# Designing a minibinder against a Pseudomonas acetyltransferase

The target was a Pseudomonas acetyltransferase, a ribosomal protein N-acetylase.

Target sequence: MVGTHTLRLSAPAPEWCKALQHALNVSFTVHCEFLPWAKPYTTEDEARSFLARAVDEFKSETGERRLFIVDDAAHAIIGCIGLKPRRRNRYVVGYWVNTEYSGKGYMRTALVALIKSMPGFTCYLSIASANVASQRLAEAAGFGLIRRCYQMPCLQPHEAQDTYLYRLK

Starting binder: MIKETAKELRKMFKAGKLQEIVKEYAKDQGVSEDEAYDQLEFEVNRILKNKAEDYKNFEDKLKNLSDEELEVLLEVIRRK

A model of the two together, with the target as the first chain:
């Protein structure tokens, strides 16, 4: 519980389709700087399909578990935390924030709470070297830098920058 | 430093000798073998990008790296 919103982590559900569409579309200009999957416009049908896939993946043993940070009163999505399962109780973590709710500590609070609920798991998080805000968020959530992964030298060198790999044990 | 050439790595991966490379990397980087495995897998997934989803596991990914991808792997894991 943080700020003026009652924050809840929700599994994917079709009722969030329009909220997801809005959150992605309003956030594109910020997301596209560091998130390669960002696209200029997400249609309602695309958001619906994404949520249907997210529901199926959440149920599977190996699929990504996406948890949406929601405000039920506003029927809004504040952000998303994705957990990709890996071997030996490991997750690769990803997240994005709806830019309308950025800078208010919501993602940090949700991430800390989620990790605290997962004792015995090792989590990895990778962040572009130029994305200082995300690095600070990871460190504030308790992640430690374990490797500087240098930019790919010959595949797509002109756009790449180093990637910092973080771990929380 | 990892001493193998790309051709030597390909032969080792095809022969199921991944753990030998993991041990060498762990010694070179001063990390446990579990951490070395995770770091190597992370780097291979970065090289493969969306193609990583085409393979069942890390060993399959290694066996299917192109010559260019093997050279990239060597380059990135040799950096300090």
């Amino acid at each position: 519980m943080v700020g003026t919103h009652t924050l809840r982590l929700s599994a994917p559900a079709p009722e969030w389709c329009k909220a997801l569409q809005h959150a992605l579309n309003v956030s594109f200009t910020v997301h596209c700087e560091f998130l390669p999957w960002a696209k200029p416009y997400t249609t309602e049908d695309e958001a619906r399909s994404f949520l249907a896939r997210a529901v199926d993946e959440f149920k599977s043993e190996t699929g990504e578990r996406r948890l949406f940070i929601v405000d039920d009163a506003a029927h809004a999505i504040i952000g998303c935390i994705g957990l990709k399962p890996r071997r030996r109780n490991r997750y690769v973590v990803g997240y994005w924030v709806n830019t309308e709710y950025s800078g208010k500590g919501y993602m940090r609070t949700a991430l800390v709470a989620l990790i605290k609920s997962m004792p015995g798991f090792t989590c990895y998080l990778s962040i572009a070297s130029a994305n200082v805000a995300s690095q600070r968020l990871a460190e504030a959530a308790g992640f430690g830098l374990i490797r500087r992964c240098y930019q790919m030298p010959c595949l797509q060198p002109h756009e790449a920058q180093d990637t910092y790999l973080y771990r929380l044990k | 430093m990892i001493k193998e050439t790309a051709k030597e790595l390909r032969k080792m991966f095809k022969a199921g000798k991944l753990q030998e490379i993991v041990k060498e990397y762990a010694k070179d980087q001063g990390v446990s073998e579990d951490e070395a495995y995770d770091q190597l897998e992370f780097e291979v997934n970065r090289i493969l990008k969306n193609k990583a989803e085409d393979y069942k596991n890390f060993e399959d990914k290694l066996k299917n790296l192109s010559d260019e991808e093997l050279e990239v792997l060597l380059e990135v894991i040799r950096r300090k």

None of these binders was made or assayed, so every structure and binding effect here is a prediction.

## Helix 3 and the target's arginine-rich strands

From what the model says, E35K likely diminished binding. The binder's E35, on helix 3, had formed a salt bridge with the target's R167 and a hydrogen bond with its Y124. With lysine there, the binder could not be placed reliably, perhaps because a positive charge now faced an arginine.

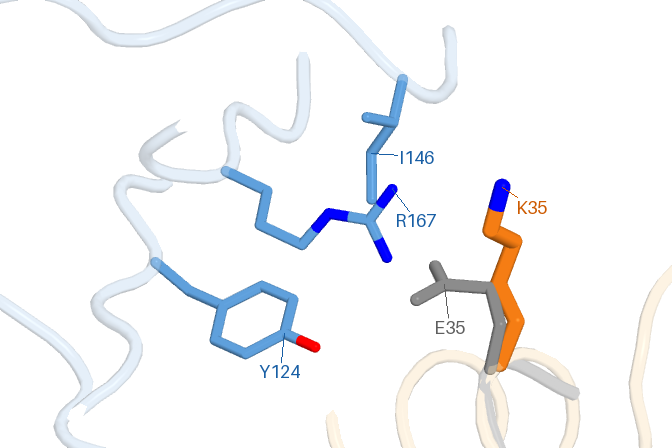
E35K beside the target's Y124, I146 and R167, with the old side chain gray, the new one orange and target residues blue. Dashes in these pictures mark polar contacts in a single prediction; only those that persist from model to model count as bonds in the text.

Predicted affinity for the Y37A/I77L mutant stayed about the same. On helix 3, Y37 had rested against the target's R87, whereas alanine only grazed its R88. On helix 6, either residue at 77 just brushed the target's R147. Nearby polar contacts were both gained and lost, and may have balanced out. The starting design remained the incumbent.

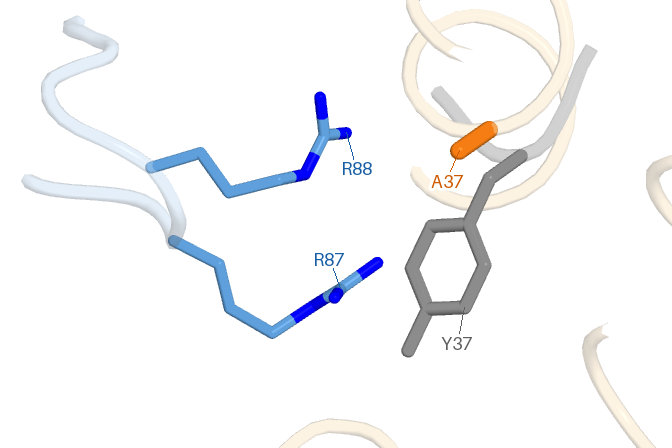
Y37A with the target's R87 and R88.

Against the incumbent, the R46K mutant lost on predicted affinity. The binder's R46, on helix 3, had lain against the target's C149 and M152 and hydrogen-bonded to the backbone of its Y150. Lysine kept the charge but left the binding mode uncertain, suggesting that arginine's reach and flat, hydrogen-bonding tip mattered.

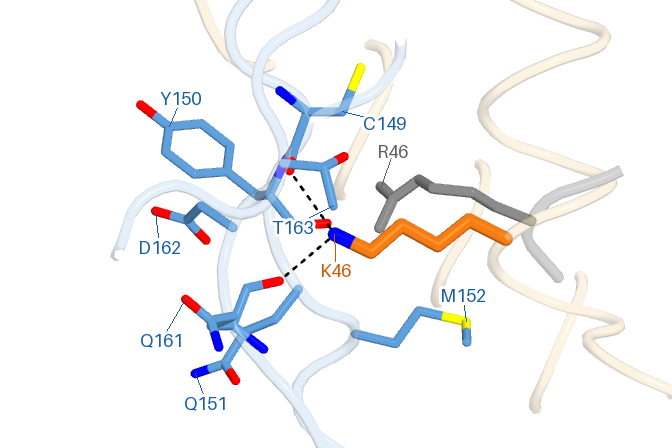
R46K with target residues including C149, Y150 and M152.

With E43D, the complex was likely looser than the incumbent's. The binder's E43, also on helix 3, had paired with the target's R147 while touching its C149. The model found no dependable placement for the mutant. Aspartate is one carbon shorter and may have been unable to make both contacts.

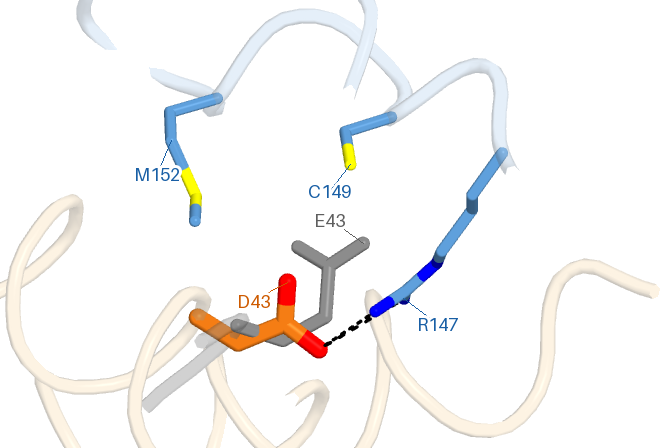
E43D with the target's R147, C149 and M152.

According to the model, N45D likely enhanced binding greatly. The binder's N45, on helix 3, had only skimmed the target's R86, but aspartate formed a salt bridge with it. The two side chains are nearly the same shape, so the added charge probably made the difference. This mutant became the incumbent.

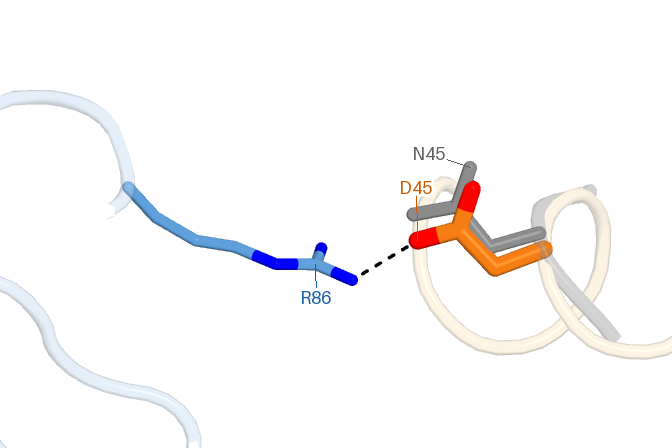
N45D with the target's R86.

## Around the target's R147 and Y150

Predicted affinity fell sharply with R79L. The binder's R79, in the tail after helix 6, had leaned on the target's Y150, and leucine did too, so the contacts alone did not explain the drop. Arginine may suit an aromatic ring at an exposed edge better than a short, oily side chain does.

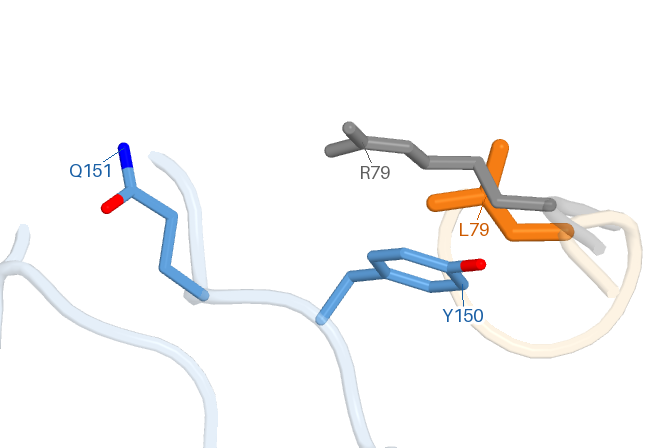
R79L with the target's Y150 and Q151.

The E43R mutant lost heavily to the incumbent on predicted affinity. The replacement removed the acid that had paired with the target's R147 and touched its C149, and no trustworthy complex emerged. Repulsion between the two arginines was a plausible cause.

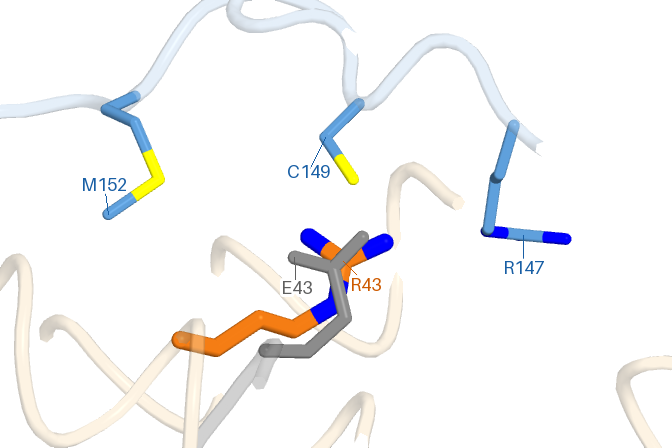
E43R with the target's R147, C149 and M152.

The complex bearing Q29N was likely tighter than the incumbent's. On the binder's helix 2, glutamine and the shorter asparagine both made only glancing contact with the target's R147, leaving the gain unexplained. The new incumbent carried Q29N and N45D.

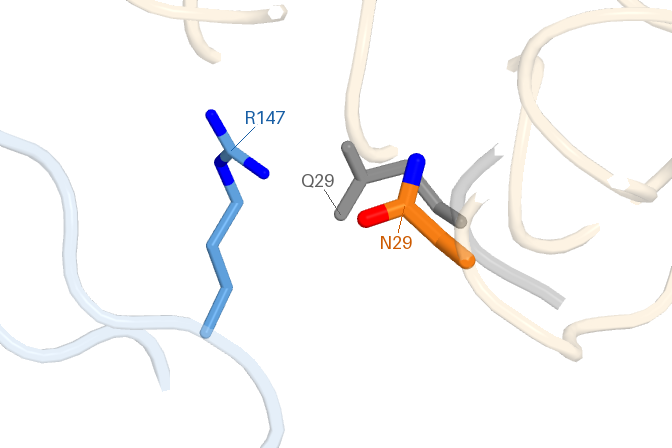
Q29N with the target's R147.

Going by the model, N29H likely weakened binding. Histidine hardly reached the target's R147 either, but contacts shifted elsewhere. The binder's R46 lost a backbone hydrogen bond with the target's Q156 and a salt bridge with its E159, and the binder's E43 no longer nestled against R147. Those losses may have outweighed new contacts from the binder's V72 and E75 to the target's P153.

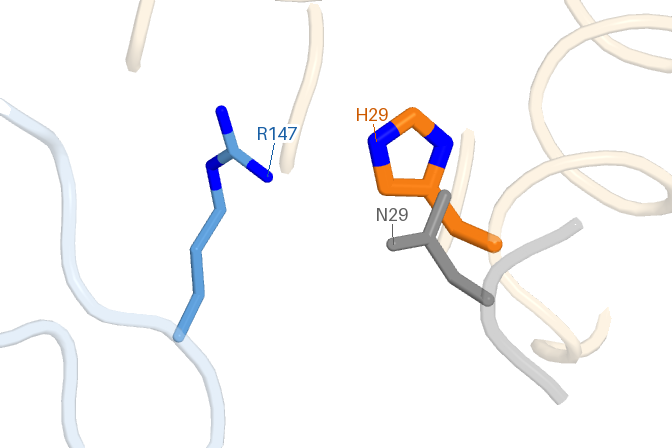
N29H with the target's R147.

## Helices 2 and 3 together

Predicted affinity for the N29H/F42H mutant went up. Position 29 still only brushed the target's R147. On helix 3, F42 had covered the target's S126, C149 and L165, while histidine kept just L165. The binder's E43 again lost its close packing with R147.

Since N29H alone had been unfavorable, the comparison pointed to F42H, at least alongside H29. Fewer contacts did not explain the gain, though a smaller, more polar ring may suit this partly polar patch. Both replacements joined N45D in the incumbent.

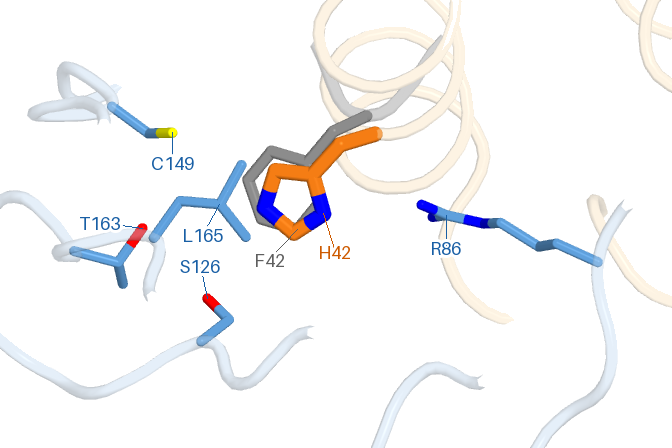
F42H with the target's R86, S126, C149, T163 and L165.

## The rim along the target's long loop

Set against the incumbent, the E69D mutant lost on predicted affinity. On the binder's helix 6, E69 had touched the target's L155, but aspartate held no lasting contact. Glutamate's extra carbon probably supplied the reach, and a new salt bridge from the binder's K49 to the target's E159 evidently did not compensate.

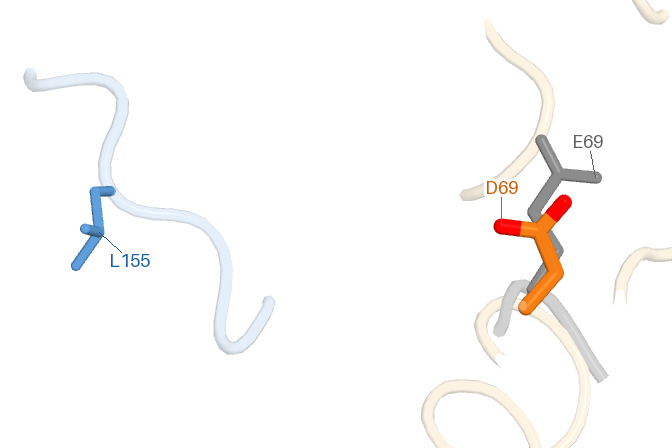
E69D with the target's L155.

K49S likely made the complex looser than the incumbent's. The binder's K49, in the loop after helix 3, had lain along the target's Q156, and serine seemed too short to do so. The binder also lost the hydrogen bond from Y25 to the target's R147, and the contacts from E43 and R46 to the target's C149. Gains elsewhere, including a salt bridge from the binder's E41 to the target's R86, apparently fell short.

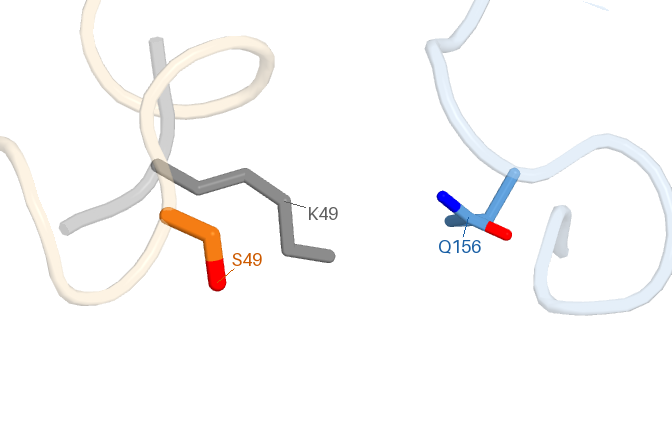
K49S with the target's Q156.

The model indicated that K80R likely diminished binding greatly. In the incumbent, the terminal K80 only grazed the target's Y150, and arginine made no persistent contact. So small a local change hardly accounted for the result. Elsewhere, the binder's E41 paired with the target's R86, but the binder's K61 also came close to that arginine, which may have added repulsion.

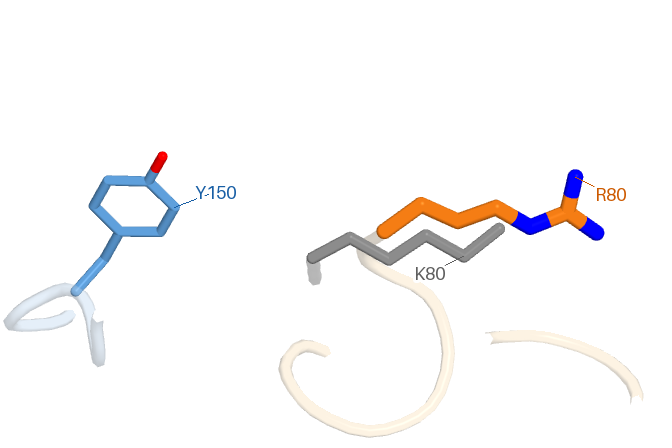
K80R with the target's Y150.

## Helix 3 opposite the target's R147 and R87

Predicted affinity for the E43L mutant dropped steeply. Leucine could not reproduce glutamate's salt bridge with the target's R147, whatever it offered the neighboring C149, and the binder's placement became unreliable. Taken with the aspartate and arginine mutants, this suggested that position 43 needed both negative charge and length.

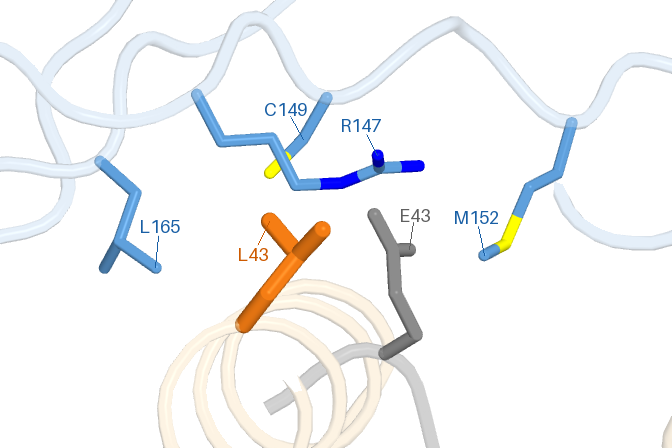
E43L laid onto the earlier design's pose, with the target's R147, C149, M152 and L165.

Against the incumbent, the Y37D mutant lost by a wide margin on predicted affinity. Aspartate traded tyrosine's packing against the target's R87 for salt bridges with R87 and R88. The binder's D38 and E41 gained bridges to R88 and R87 respectively, but its D34 and D38 both lost theirs to R87, and D34 also lost a backbone hydrogen bond there. The earlier Y37A/I77L mutant had tolerated removing the ring, so the trouble was probably an extra acid competing with its neighbors.

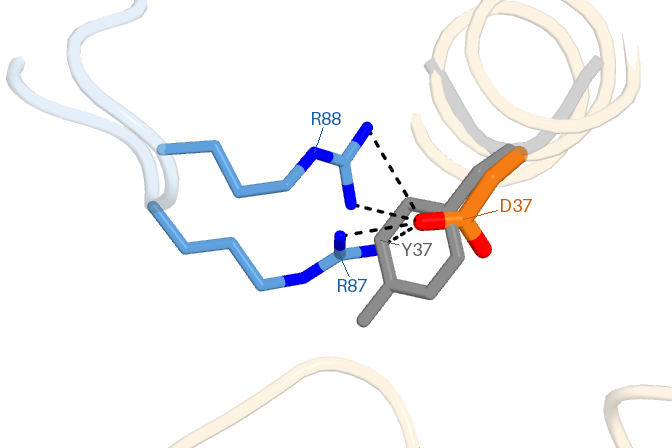
Y37D with the target's R87 and R88.

## What this target wants from a binder

The best design carried Q29H/F42H/N45D relative to the start. It was predicted to bind far better, with a confidently modelled interface.

Final binder: MIKETAKELRKMFKAGKLQEIVKEYAKDHGVSEDEAYDQLEHEVDRILKNKAEDYKNFEDKLKNLSDEELEVLLEVIRRK

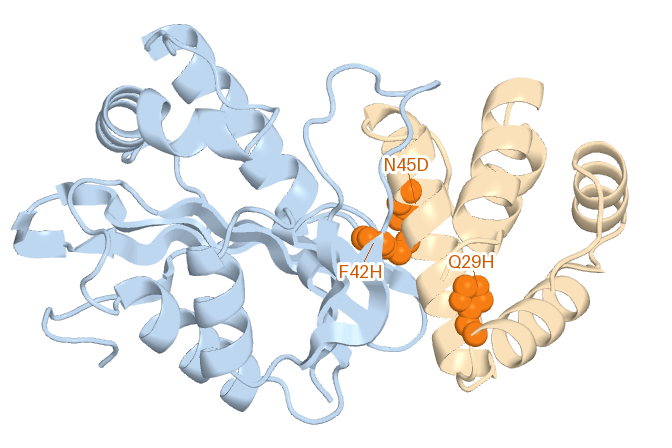
The final complex, with the target pale blue, the binder pale orange and side chains that differ from the start as orange spheres.

The predictions favored a helix 3 with acids matched to particular target arginines: D34 to R87 and R88, E35 to R167, D38 to R87 and R90, E43 to R147, and D45 to R86. Adding the acid at 45 brought the largest single predicted gain. They also favored arginine at binder position 46, reaching the target's C149, M152, E159 and Y150 backbone, and histidine at 42 against the target's L165, tried only together with H29.

Along the rim, the model preferred the binder's long K49, E69 and R79, against the target's Q156, L155 and Y150 respectively, and lysine over arginine at 80. The binder's I47, V72 and V76 supplied hydrophobic contact around the target's M152 and L155, and its Y25 hydrogen-bonded to the target's R147, although none of those four was varied.

The predictions argued against reversing the charge at binder positions 35 or 43, shortening or neutralizing E43, trimming the rim side chains, and crowding another acid into position 37. Even on this arginine-rich surface, negative charge appeared to help only where it complemented the existing pairs.